User: The target is Pyridoxamine 5'-phosphate oxidase N-terminal domain-containing protein.

Target sequence: MTHDIDTIEALEAIYGIPLATAVAKVADRLVPVYREWIAASRFCIFTTVGPEGTDASPRGEDGPVVIEIDERTLALPDWHGNNRVDSLRNIVRDGRVSLLFMVPGSDNVVRVNGTARLTVDPAVLGRFERGAKRPRSVIVVRIGEVYFQCARALLRSKLWSSGDQSAGLPTPGQILAALSDDRHGGEAYDAVWPERARETLW

Starting nanobody, numbered sequentially: QVQLQESGGGLVQPGGSLRLSCAASGDIDSVMTMGWYRQSPGKQRELVATITINGRTKHVYSVKGRFTISRENAKNAWYLQMNSLKPEDTGVYYCHAKRGVYIQSWGQGTQVTVSS

Predicted starting complex, target first:
């Protein structure tokens, strides 16, 4: 006997079928209201899936985190330092992706489900150049659907109003030292990180 | 905005074969997952098989080894090859396209009848 929900029938018996208003918010392309929201977002969570598993990573820019190629297509760069090769392998092997856009100060998020490809086309890379720097590749996302969510999780957590909650947490150097029996990381790692981060932002 | 049209259904003897075809038009480049569902008399519509944009397939246990889903990108079509058909495979077969969690499209359905 189990308390686990391991059939779709059991799941639907508990949760029911989505309300009509829940589907009314969903668009099949970048309509103006969602375009506005996404253009204001400097940050998103980028999620991929593949035969080796799932991966989620933060993506961020000092302007919009994605650019609009057309009403059905978004693009975002893959820079040094944001590098999660597992996400890129998932794109190559599967292609299904999700993006979750946030704007600080709002408890609403905008979500995109779609399919992605990777390109090194110089014309596409050039859309993201910063001086002599360009991304190693660009992720091009074909939009399947776009919708907003009032994310009670953001409201419950007070994500935008709680201030700095990082005091006392292990630093990356402390984490590396703990995981490598002090062979890597430590205070030396932490001491150089601010300069190294600035030098490898792009 | 994806339109789906099934073909290939019909009457077949037990042990026989049929090939269902789904022709798709519209915004097909936005489709994540394609599939086939069926509805047997007196039952709810159930999943039969899926194929992703990169060709990864899944088949439900009751048809594994007998049915094969495939895709032909140049024709914007996917297929269900049904071999070793049994009377319990009788039902209306629906072509299905999914763009995400919410947006999906269905065909009109094609009747498959497996009878002596």
């Amino acid at each position: 006997m189990t308390h686990d929900i391991d059939t779709i029938e059991a799941l639907e018996a508990i949760y029911g079928i989505p309300l009509a208003t829940a589907v009314a918010k969903v668009a099949d392309r970048l309509v103006p209201v969602y375009r506005e929201w996404i253009a204001a977002s400097r940050f998103c969570i980028f999620t991929t899936v593949g035969p080796e598993g799932t991966d989620a990573s933060p993506r961020g820019e000092d302007g919009p985190v994605v650019i609009e190629i057309d009403e059905r297509t978004l693009a975002l760069p893959d820079w040094h330092g944001n590098n999660r090769v597992d996400s890129l392998r998932n794109i190559v092997r599967d292609g299904r992706v999700s993006l979750l856009f946030m704007v600080p100060g709002s408890d609403n998020v905008v979500r995109v489900n779609g399919t992605a490809r990777l390109t090194v086309d110089p014309a596409v890379l050039g859309r993201f150049e910063r001086g002599a720097k360009r991304p190693r590749s660009v992720i091009v996302v074909r939009i399947g659907e776009v919708y907003f969510q009032c994310a009670r999780a953001l409201l419950r957590s007070k994500l935008w109003s709680s201030g700095d909650q990082s005091a006392g947490l292990p630093t990356p150097g402390q984490i590396l030292a703990a995981l490598s029996d002090d062979r890597h990381g430590g205070e030396a790692y932490d001491a150089v990180w601010p300069e190294r981060a600035r030098e490898t932002l792009w | 905005q994806v339109q789906l049209q099934e073909s290939g259904g019909g009457l077949v003897q037990p042990g026989g074969s049929l090939r269902l075809s789904c022709a798709a038009s519209g915004d097909i480049d936005s489709v994540m997952t394609m599939g086939w569902y069926r509805q047997s008399p007196g039952k709810q519509r159930e999943l039969v098989a899926t194929i992703t944009i990169n060709g990864r397939t899944k088949h439900v246990y009751s048809v594994k080894g007998r049915f094969t889903i495939s895709r032909e990108n140049a024709k914007n079509a996917w297929y269900l090859q049904m071999n070793s058909l049994k009377p319990e495979d009788t039902g209306v077969y629906y072509c299905h396209a999914k763009r995400g969690v919410y947006i999906q499209s269905w065909g009109q359905g094609t009747q498959v009848t497996v009878s002596s």

Advisor: All structures and binding effects discussed here are predictions, not measurements.

User: Binder Ser30 hydrogen-bonds to target Arg142 and Ile143, Ile53 rests on target Thr115, and Gly100 grazes target Asn113 and Glu145. What is your best estimate for p.Ser30Ala + p.Ile53Pro + p.Gly100Ile?

Advisor: Binding weakens greatly, by this estimate. No reliable complex emerges, and the three mutations' effects cannot be separated. The starting design remains the parent.

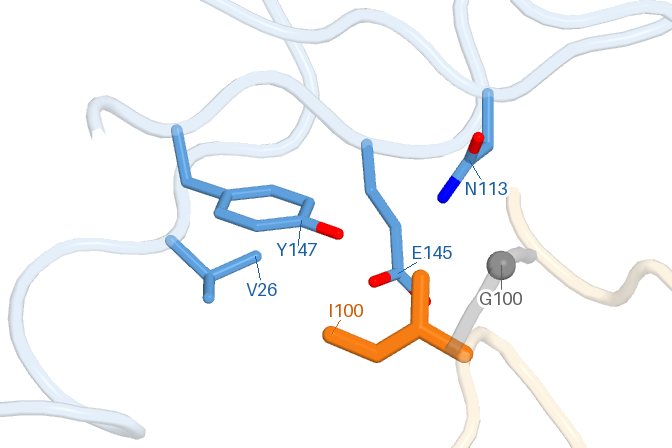
The p.Gly100Ile mutation near target Val26, Asn113, Glu145 and Tyr147, with the old side chain gray, the new orange and target residues blue. These views use one predicted model apiece and draw its polar contacts as dashes; a bond that most other predictions lack is treated as absent in the text.

User: Arg99 in CDR3 salt-bridges target Asp28 and hydrogen-bonds to the backbone of Asp28, Ile143 and Gly144. Would I regret ordering p.Arg99Pro?

Advisor: Probably; predicted binding gets far worse, with no dependable pose. Proline cannot donate hydrogen bonds and may distort the loop.

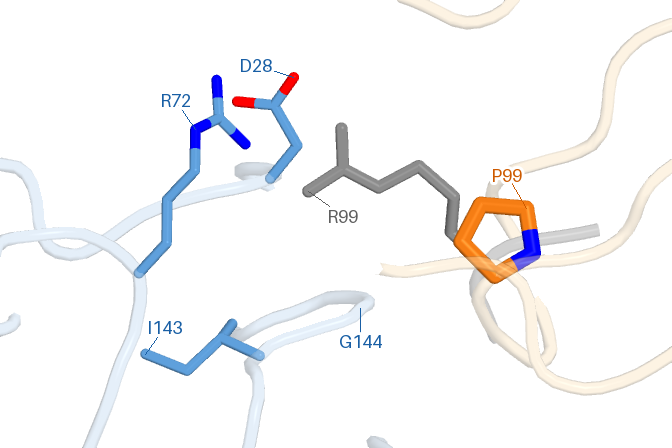
The p.Arg99Pro mutation with target Asp28, Arg72, Ile143 and Gly144.

User: Arg56 in CDR2 salt-bridges target Asp94 and lies near target Arg96. State how p.Arg56Tyr alters the interaction.

Advisor: The predicted interaction is enhanced, making this the parent. Tyr56 packs against target Pro51, and binder Thr52 settles onto target Asp94. Ring packing and relief of repulsion from Arg96 may outweigh losing the salt bridges at binder positions 56 and 99.

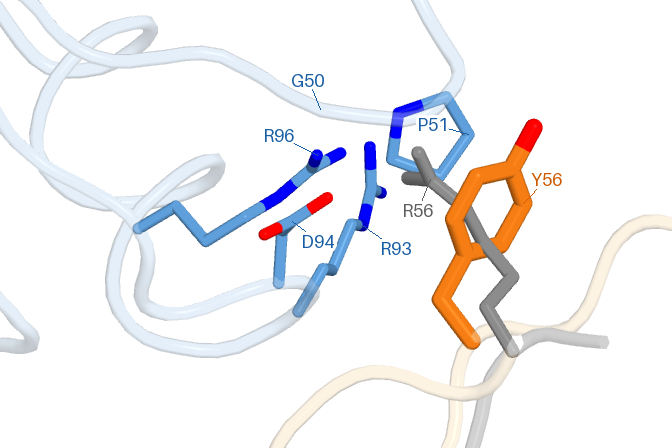
The p.Arg56Tyr mutation with target Pro51, Asp94 and Arg96.

User: Ile53 contacts target Thr115, Arg99 bonds to target Asp28 and Gly144, and Tyr102 covers target Val23, Val26, Glu145 and Tyr147. Is p.Ile53Arg + p.Arg99Gln + p.Tyr102Val likely to strengthen binding?

Advisor: No, it probably weakens it. Arg53 still meets Thr115, but Gln99 loses Asp28 and Val102 packs only against Val26. Either loss could contribute.

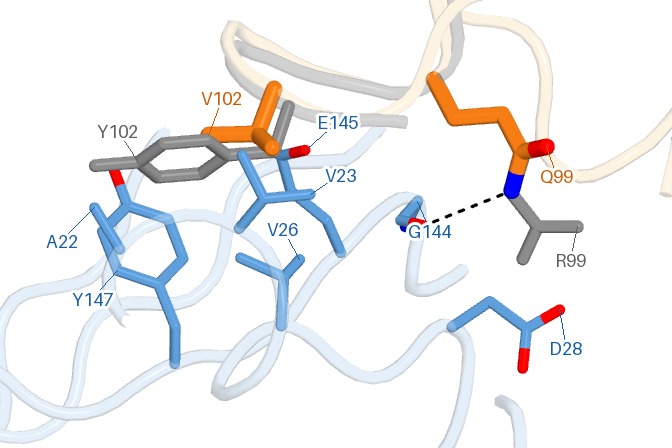
The p.Arg99Gln and p.Tyr102Val mutations with target Val23, Val26, Asp28, Gly144 and Tyr147.

User: Val31 brushes target Thr115, Met32 lies against target Arg96 and Asn113 through Thr115, and Thr52 against target Asp94 and Arg96. How do you estimate p.Val31Tyr + p.Met32Trp + p.Thr52Tyr affects binding?

Advisor: It weakens sharply, by this estimate, leaving no credible pose. Three added aromatics may overcrowd this patch, though none is individually implicated.

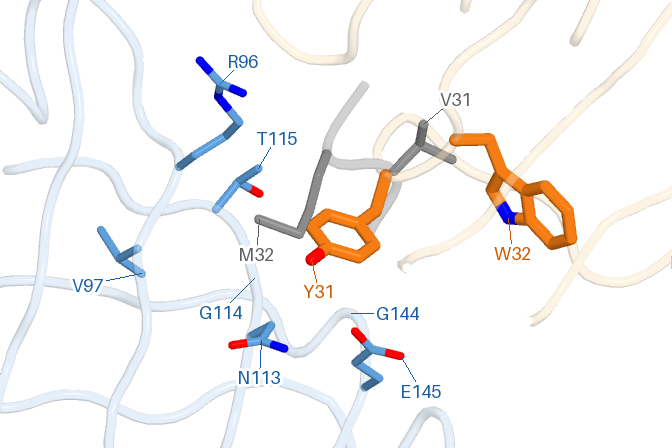
The p.Val31Tyr and p.Met32Trp mutations with target Arg96, Asn113, Gly114 and Thr115.

User: Tyr102 spans target Val23, Val26, Glu145 and Tyr147. Is p.Tyr102Arg an order I'd regret?

Advisor: Probably; modelled binding gets much worse. Arg102 keeps most contacts and bonds to the backbone of target Ala22, but loses Val23 and approaches target Lys25. A positive charge likely suits this largely hydrophobic patch poorly.

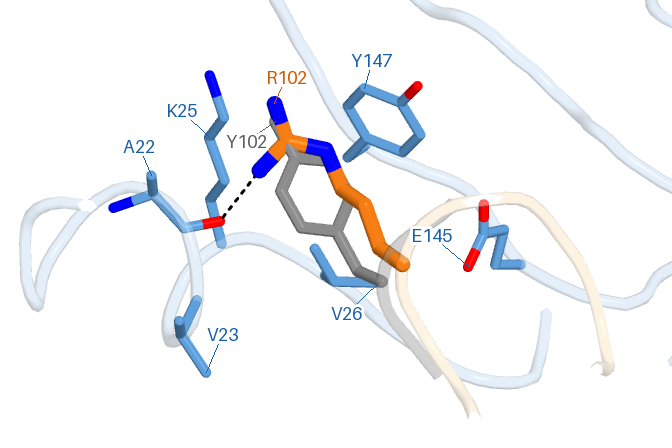
The p.Tyr102Arg mutation with target Ala22, Val23, Lys25, Val26 and Tyr147.

User: Gly100 only skims target Asn113 and Glu145. State the effect of p.Gly100Met.

Advisor: The predicted interaction is greatly diminished, and no trustworthy pose remains. There may be no room for this side chain, or CDR3 may need glycine's backbone flexibility.

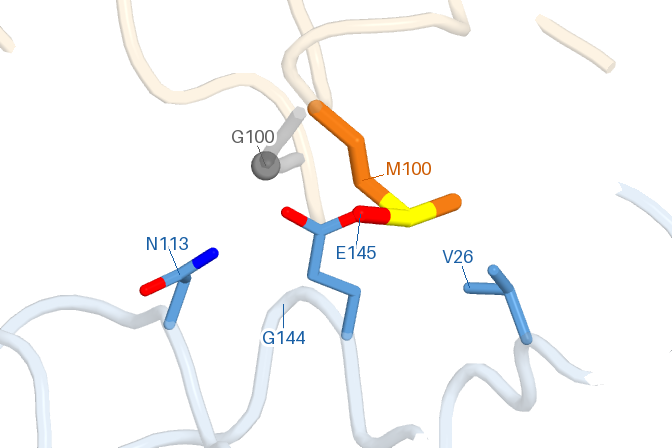
The p.Gly100Met mutation with target Val26, Asn113, Gly144 and Glu145.

User: Tyr56 leans on target Pro51. Is p.Tyr56Asp likely to strengthen binding?

Advisor: No, it probably weakens it. Asp56 gives up that packing and brings negative charge near target Asp94, both plausible costs. Binder Arg99 regains its salt bridge, evidently without compensating.

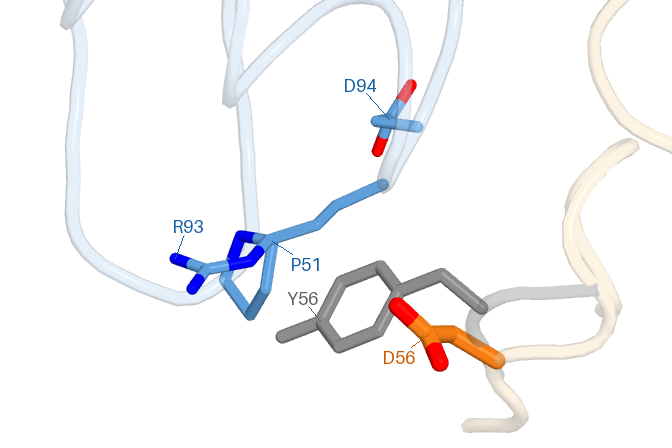
The p.Tyr56Asp mutation with target Pro51, Arg93 and Asp94.

User: Asn54 bonds to the backbone of target Ile91 and packs against Asp94. Does p.Asn54Lys strengthen, weaken or preserve binding?

Advisor: It roughly preserves it, by this estimate, so the parent stays. Lys54 bonds to the backbone of target Val92 and contacts Arg93 and Asp94, apparently an even trade.

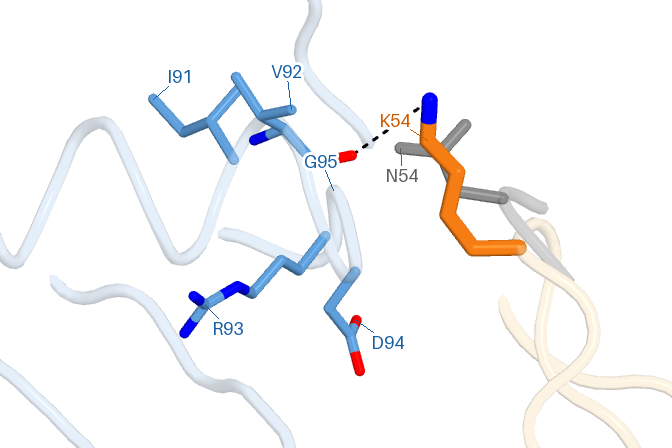
The p.Asn54Lys mutation with target Ile91, Val92, Arg93 and Asp94.

User: Tyr56 touches target Pro51, Gly100 grazes target Asn113 and Glu145, and Ile103 packs against target Val26, Asp28 and Glu145. Would I regret p.Tyr56Trp + p.Gly100Tyr + p.Ile103Arg?

Advisor: Probably; predicted binding falls steeply, with no convincing complex. Replacing Gly100 is a suspect, given the methionine result, but the other mutations may also matter.

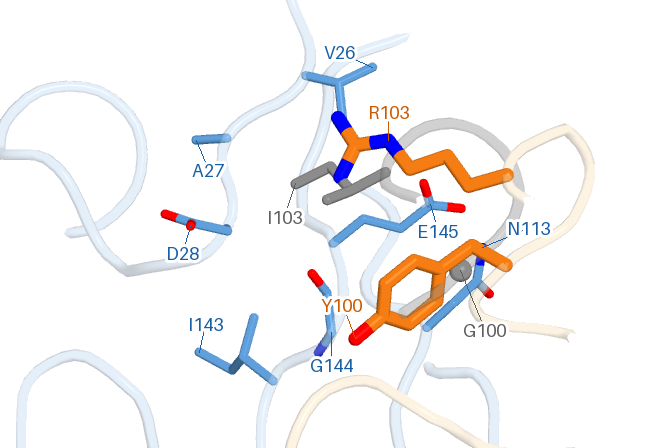
The p.Gly100Tyr and p.Ile103Arg mutations with target Val26, Asp28, Asn113 and Glu145.

User: Ser30 in CDR1 hydrogen-bonds to target Arg142 and the Ile143 backbone. State how p.Ser30Ala alone alters the interaction.

Advisor: The modelled interaction is enhanced, and this variant becomes the parent. Ala30 loses both bonds and touches the target only lightly, but binder Asp29 gains a backbone hydrogen bond to target Thr115. The loop may sit more favorably.

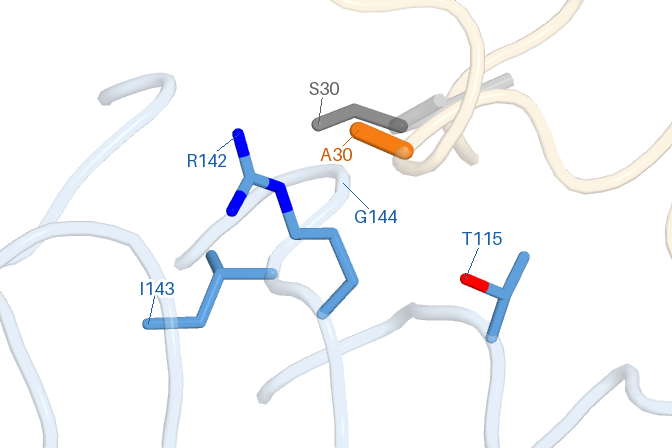
The p.Ser30Ala mutation with target Thr115, Arg142, Ile143 and Gly144.

User: Arg99 now bonds to the backbone of target Asp28, Ile143 and Gly144, near target Arg72. Is p.Arg99Gln likely to strengthen binding?

Advisor: No, it probably weakens it. Gln99 retains only Gly144, while binder Asp29 loses target Thr115 and binder Thr52 loses target Asp94. In this parent, arginine's reach may help seat the other loops.

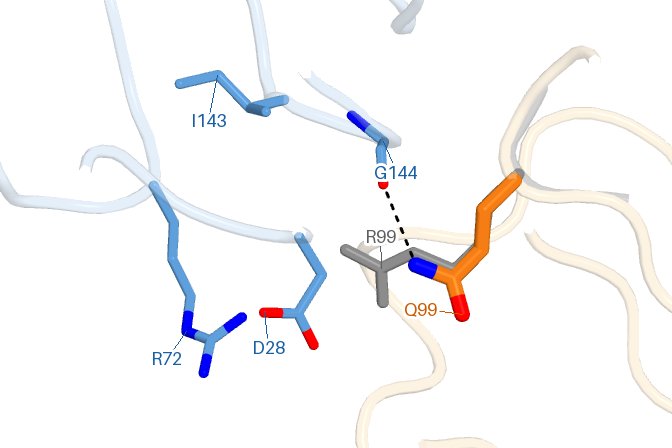
The p.Arg99Gln mutation with target Asp28, Arg72, Ile143 and Gly144.

User: Starting from those same Arg99 contacts, what is your estimate for p.Arg99Asn?

Advisor: Binding weakens, by this estimate. Asn99 also holds only target Gly144, and the same Asp29 and Thr52 contacts disappear, suggesting a similar cause.

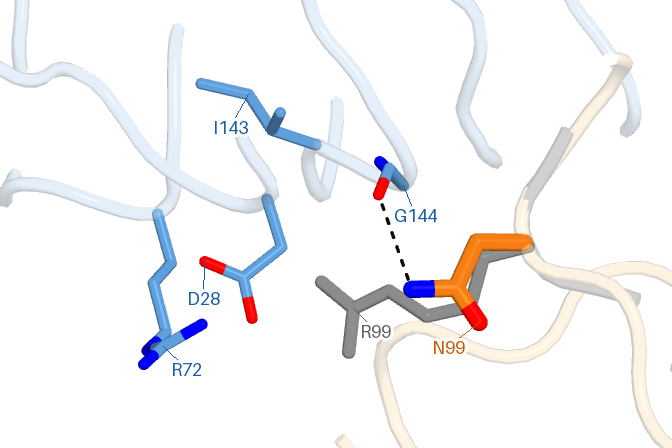
The p.Arg99Asn mutation with target Asp28, Arg72, Ile143 and Gly144.

User: Ala30 brushes target Thr115 and Arg142 through Gly144, Gly55 grazes target Arg93, and Arg99 has its three bonds to the target backbone. Would I regret p.Ala30Ser + p.Gly55Lys + p.Arg99Gln?

Advisor: No, predicted binding improves, and this becomes the parent. Ser30 touches only lightly, Lys55 has no lasting target contact, and Gln99 holds just Gly144. This time the Asp29 and Thr52 contacts survive, but the contacts don't explain the gain, and no single mutation can be credited.

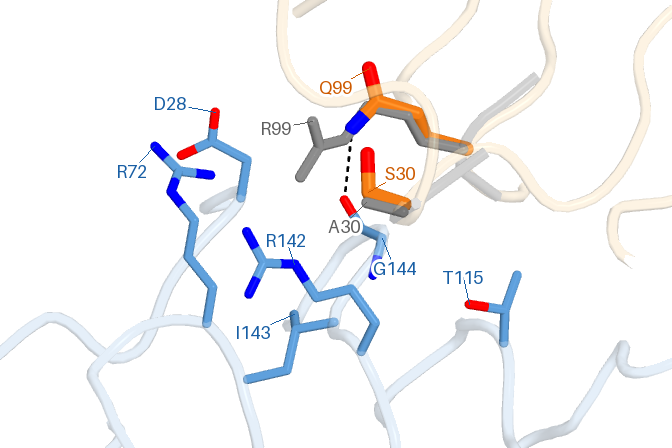
The p.Arg99Gln and p.Ala30Ser mutations with target Asp28, Thr115, Arg142, Ile143 and Gly144.

User: Ser30 skims target Thr115 and Arg142 through Gly144, Val31 skims Thr115, and Tyr102 covers target Ala22, Val26, Glu145 and Tyr147. State the effect of p.Ser30Asp + p.Val31Lys + p.Tyr102Trp.

Advisor: The computed interaction is greatly diminished. Asp30 and Lys31 make only glancing contact, and Trp102 extends to target Pro18 and Val23. Binder Asp27 loses its salt bridge to target Arg142, which may contribute, though the responsible mutation is unclear.

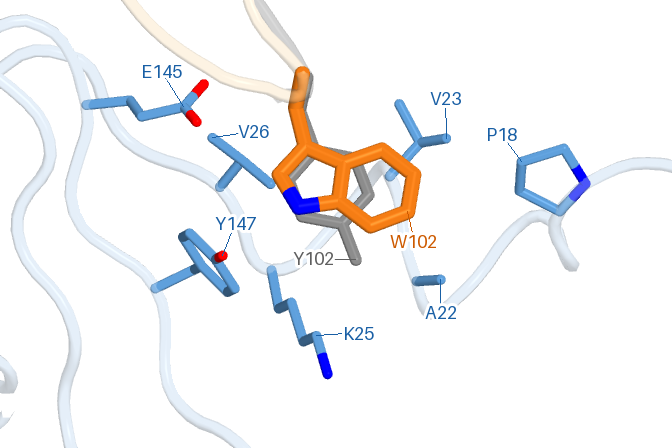
The p.Tyr102Trp mutation with target Pro18, Val23, Val26, Glu145 and Tyr147.

User: Thr33 makes only faint contact with target Arg96. Is p.Thr33Gly likely to strengthen binding?

Advisor: No, it probably weakens it greatly. Gly33 has no stable target contact, binder Asp29 loses target Thr115, and binder Met32 loses target Asn113. Threonine may be bracing CDR1.

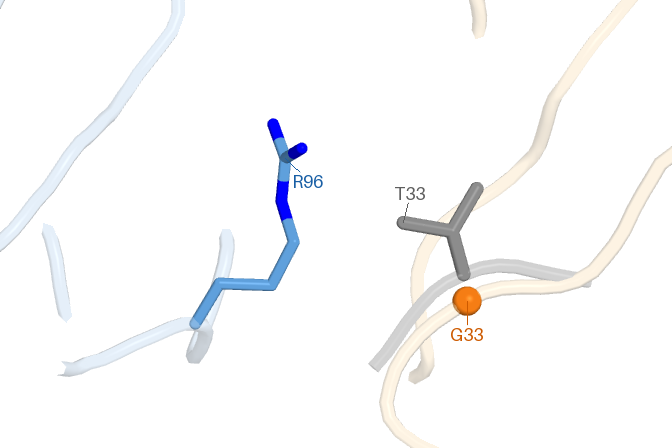
The p.Thr33Gly mutation with target Arg96.

User: Which design is best overall, and what does this target want?

Advisor: The best carries p.Gly55Lys + p.Arg56Tyr + p.Arg99Gln, with Ser30 restored. It is predicted to bind far better than the starting design, with a confidently modelled interface.

Final sequence: QVQLQESGGGLVQPGGSLRLSCAASGDIDSVMTMGWYRQSPGKQRELVATITINKYTKHVYSVKGRFTISRENAKNAWYLQMNSLKPEDTGVYYCHAKQGVYIQSWGQGTQVTVSS

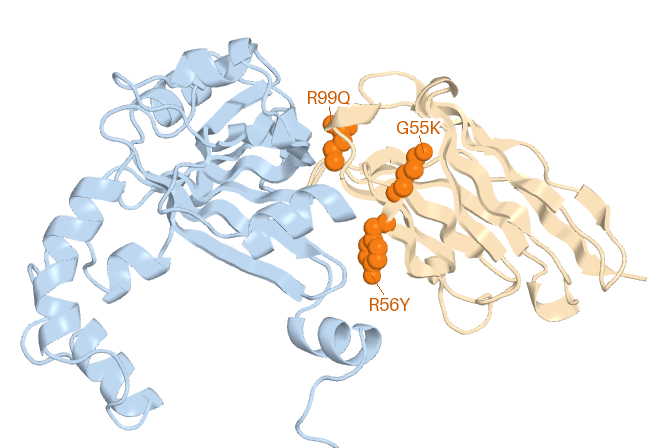
The final complex, with the target pale blue, the binder pale orange and side chains that differ from the start as orange spheres.

In CDR3, the predictions favor backbone hydrogen bonds from binder residues 101 to 103 to target Glu145, with Tyr102 and Ile103 packing around target Val26. Position 100 does best as glycine. Arginine beats either amide as a single change at 99, while glutamine comes out ahead only alongside Ser30 and Lys55.

In CDR2, they favor tyrosine at 56 against target Pro51, Thr52 against target Asp94 and Arg96, and asparagine or lysine at 54 bonding to the target backbone. In CDR1, they favor Asp27 paired with target Arg142, a small residue at 30, Met32 against target Arg96, Asn113 and Gly114, and a retained Thr33.

They disfavor proline at 99, bulk at 100, arginine at 102, aspartate at 56 and glycine at 33, even though positions 33 and 100 hardly contact the target.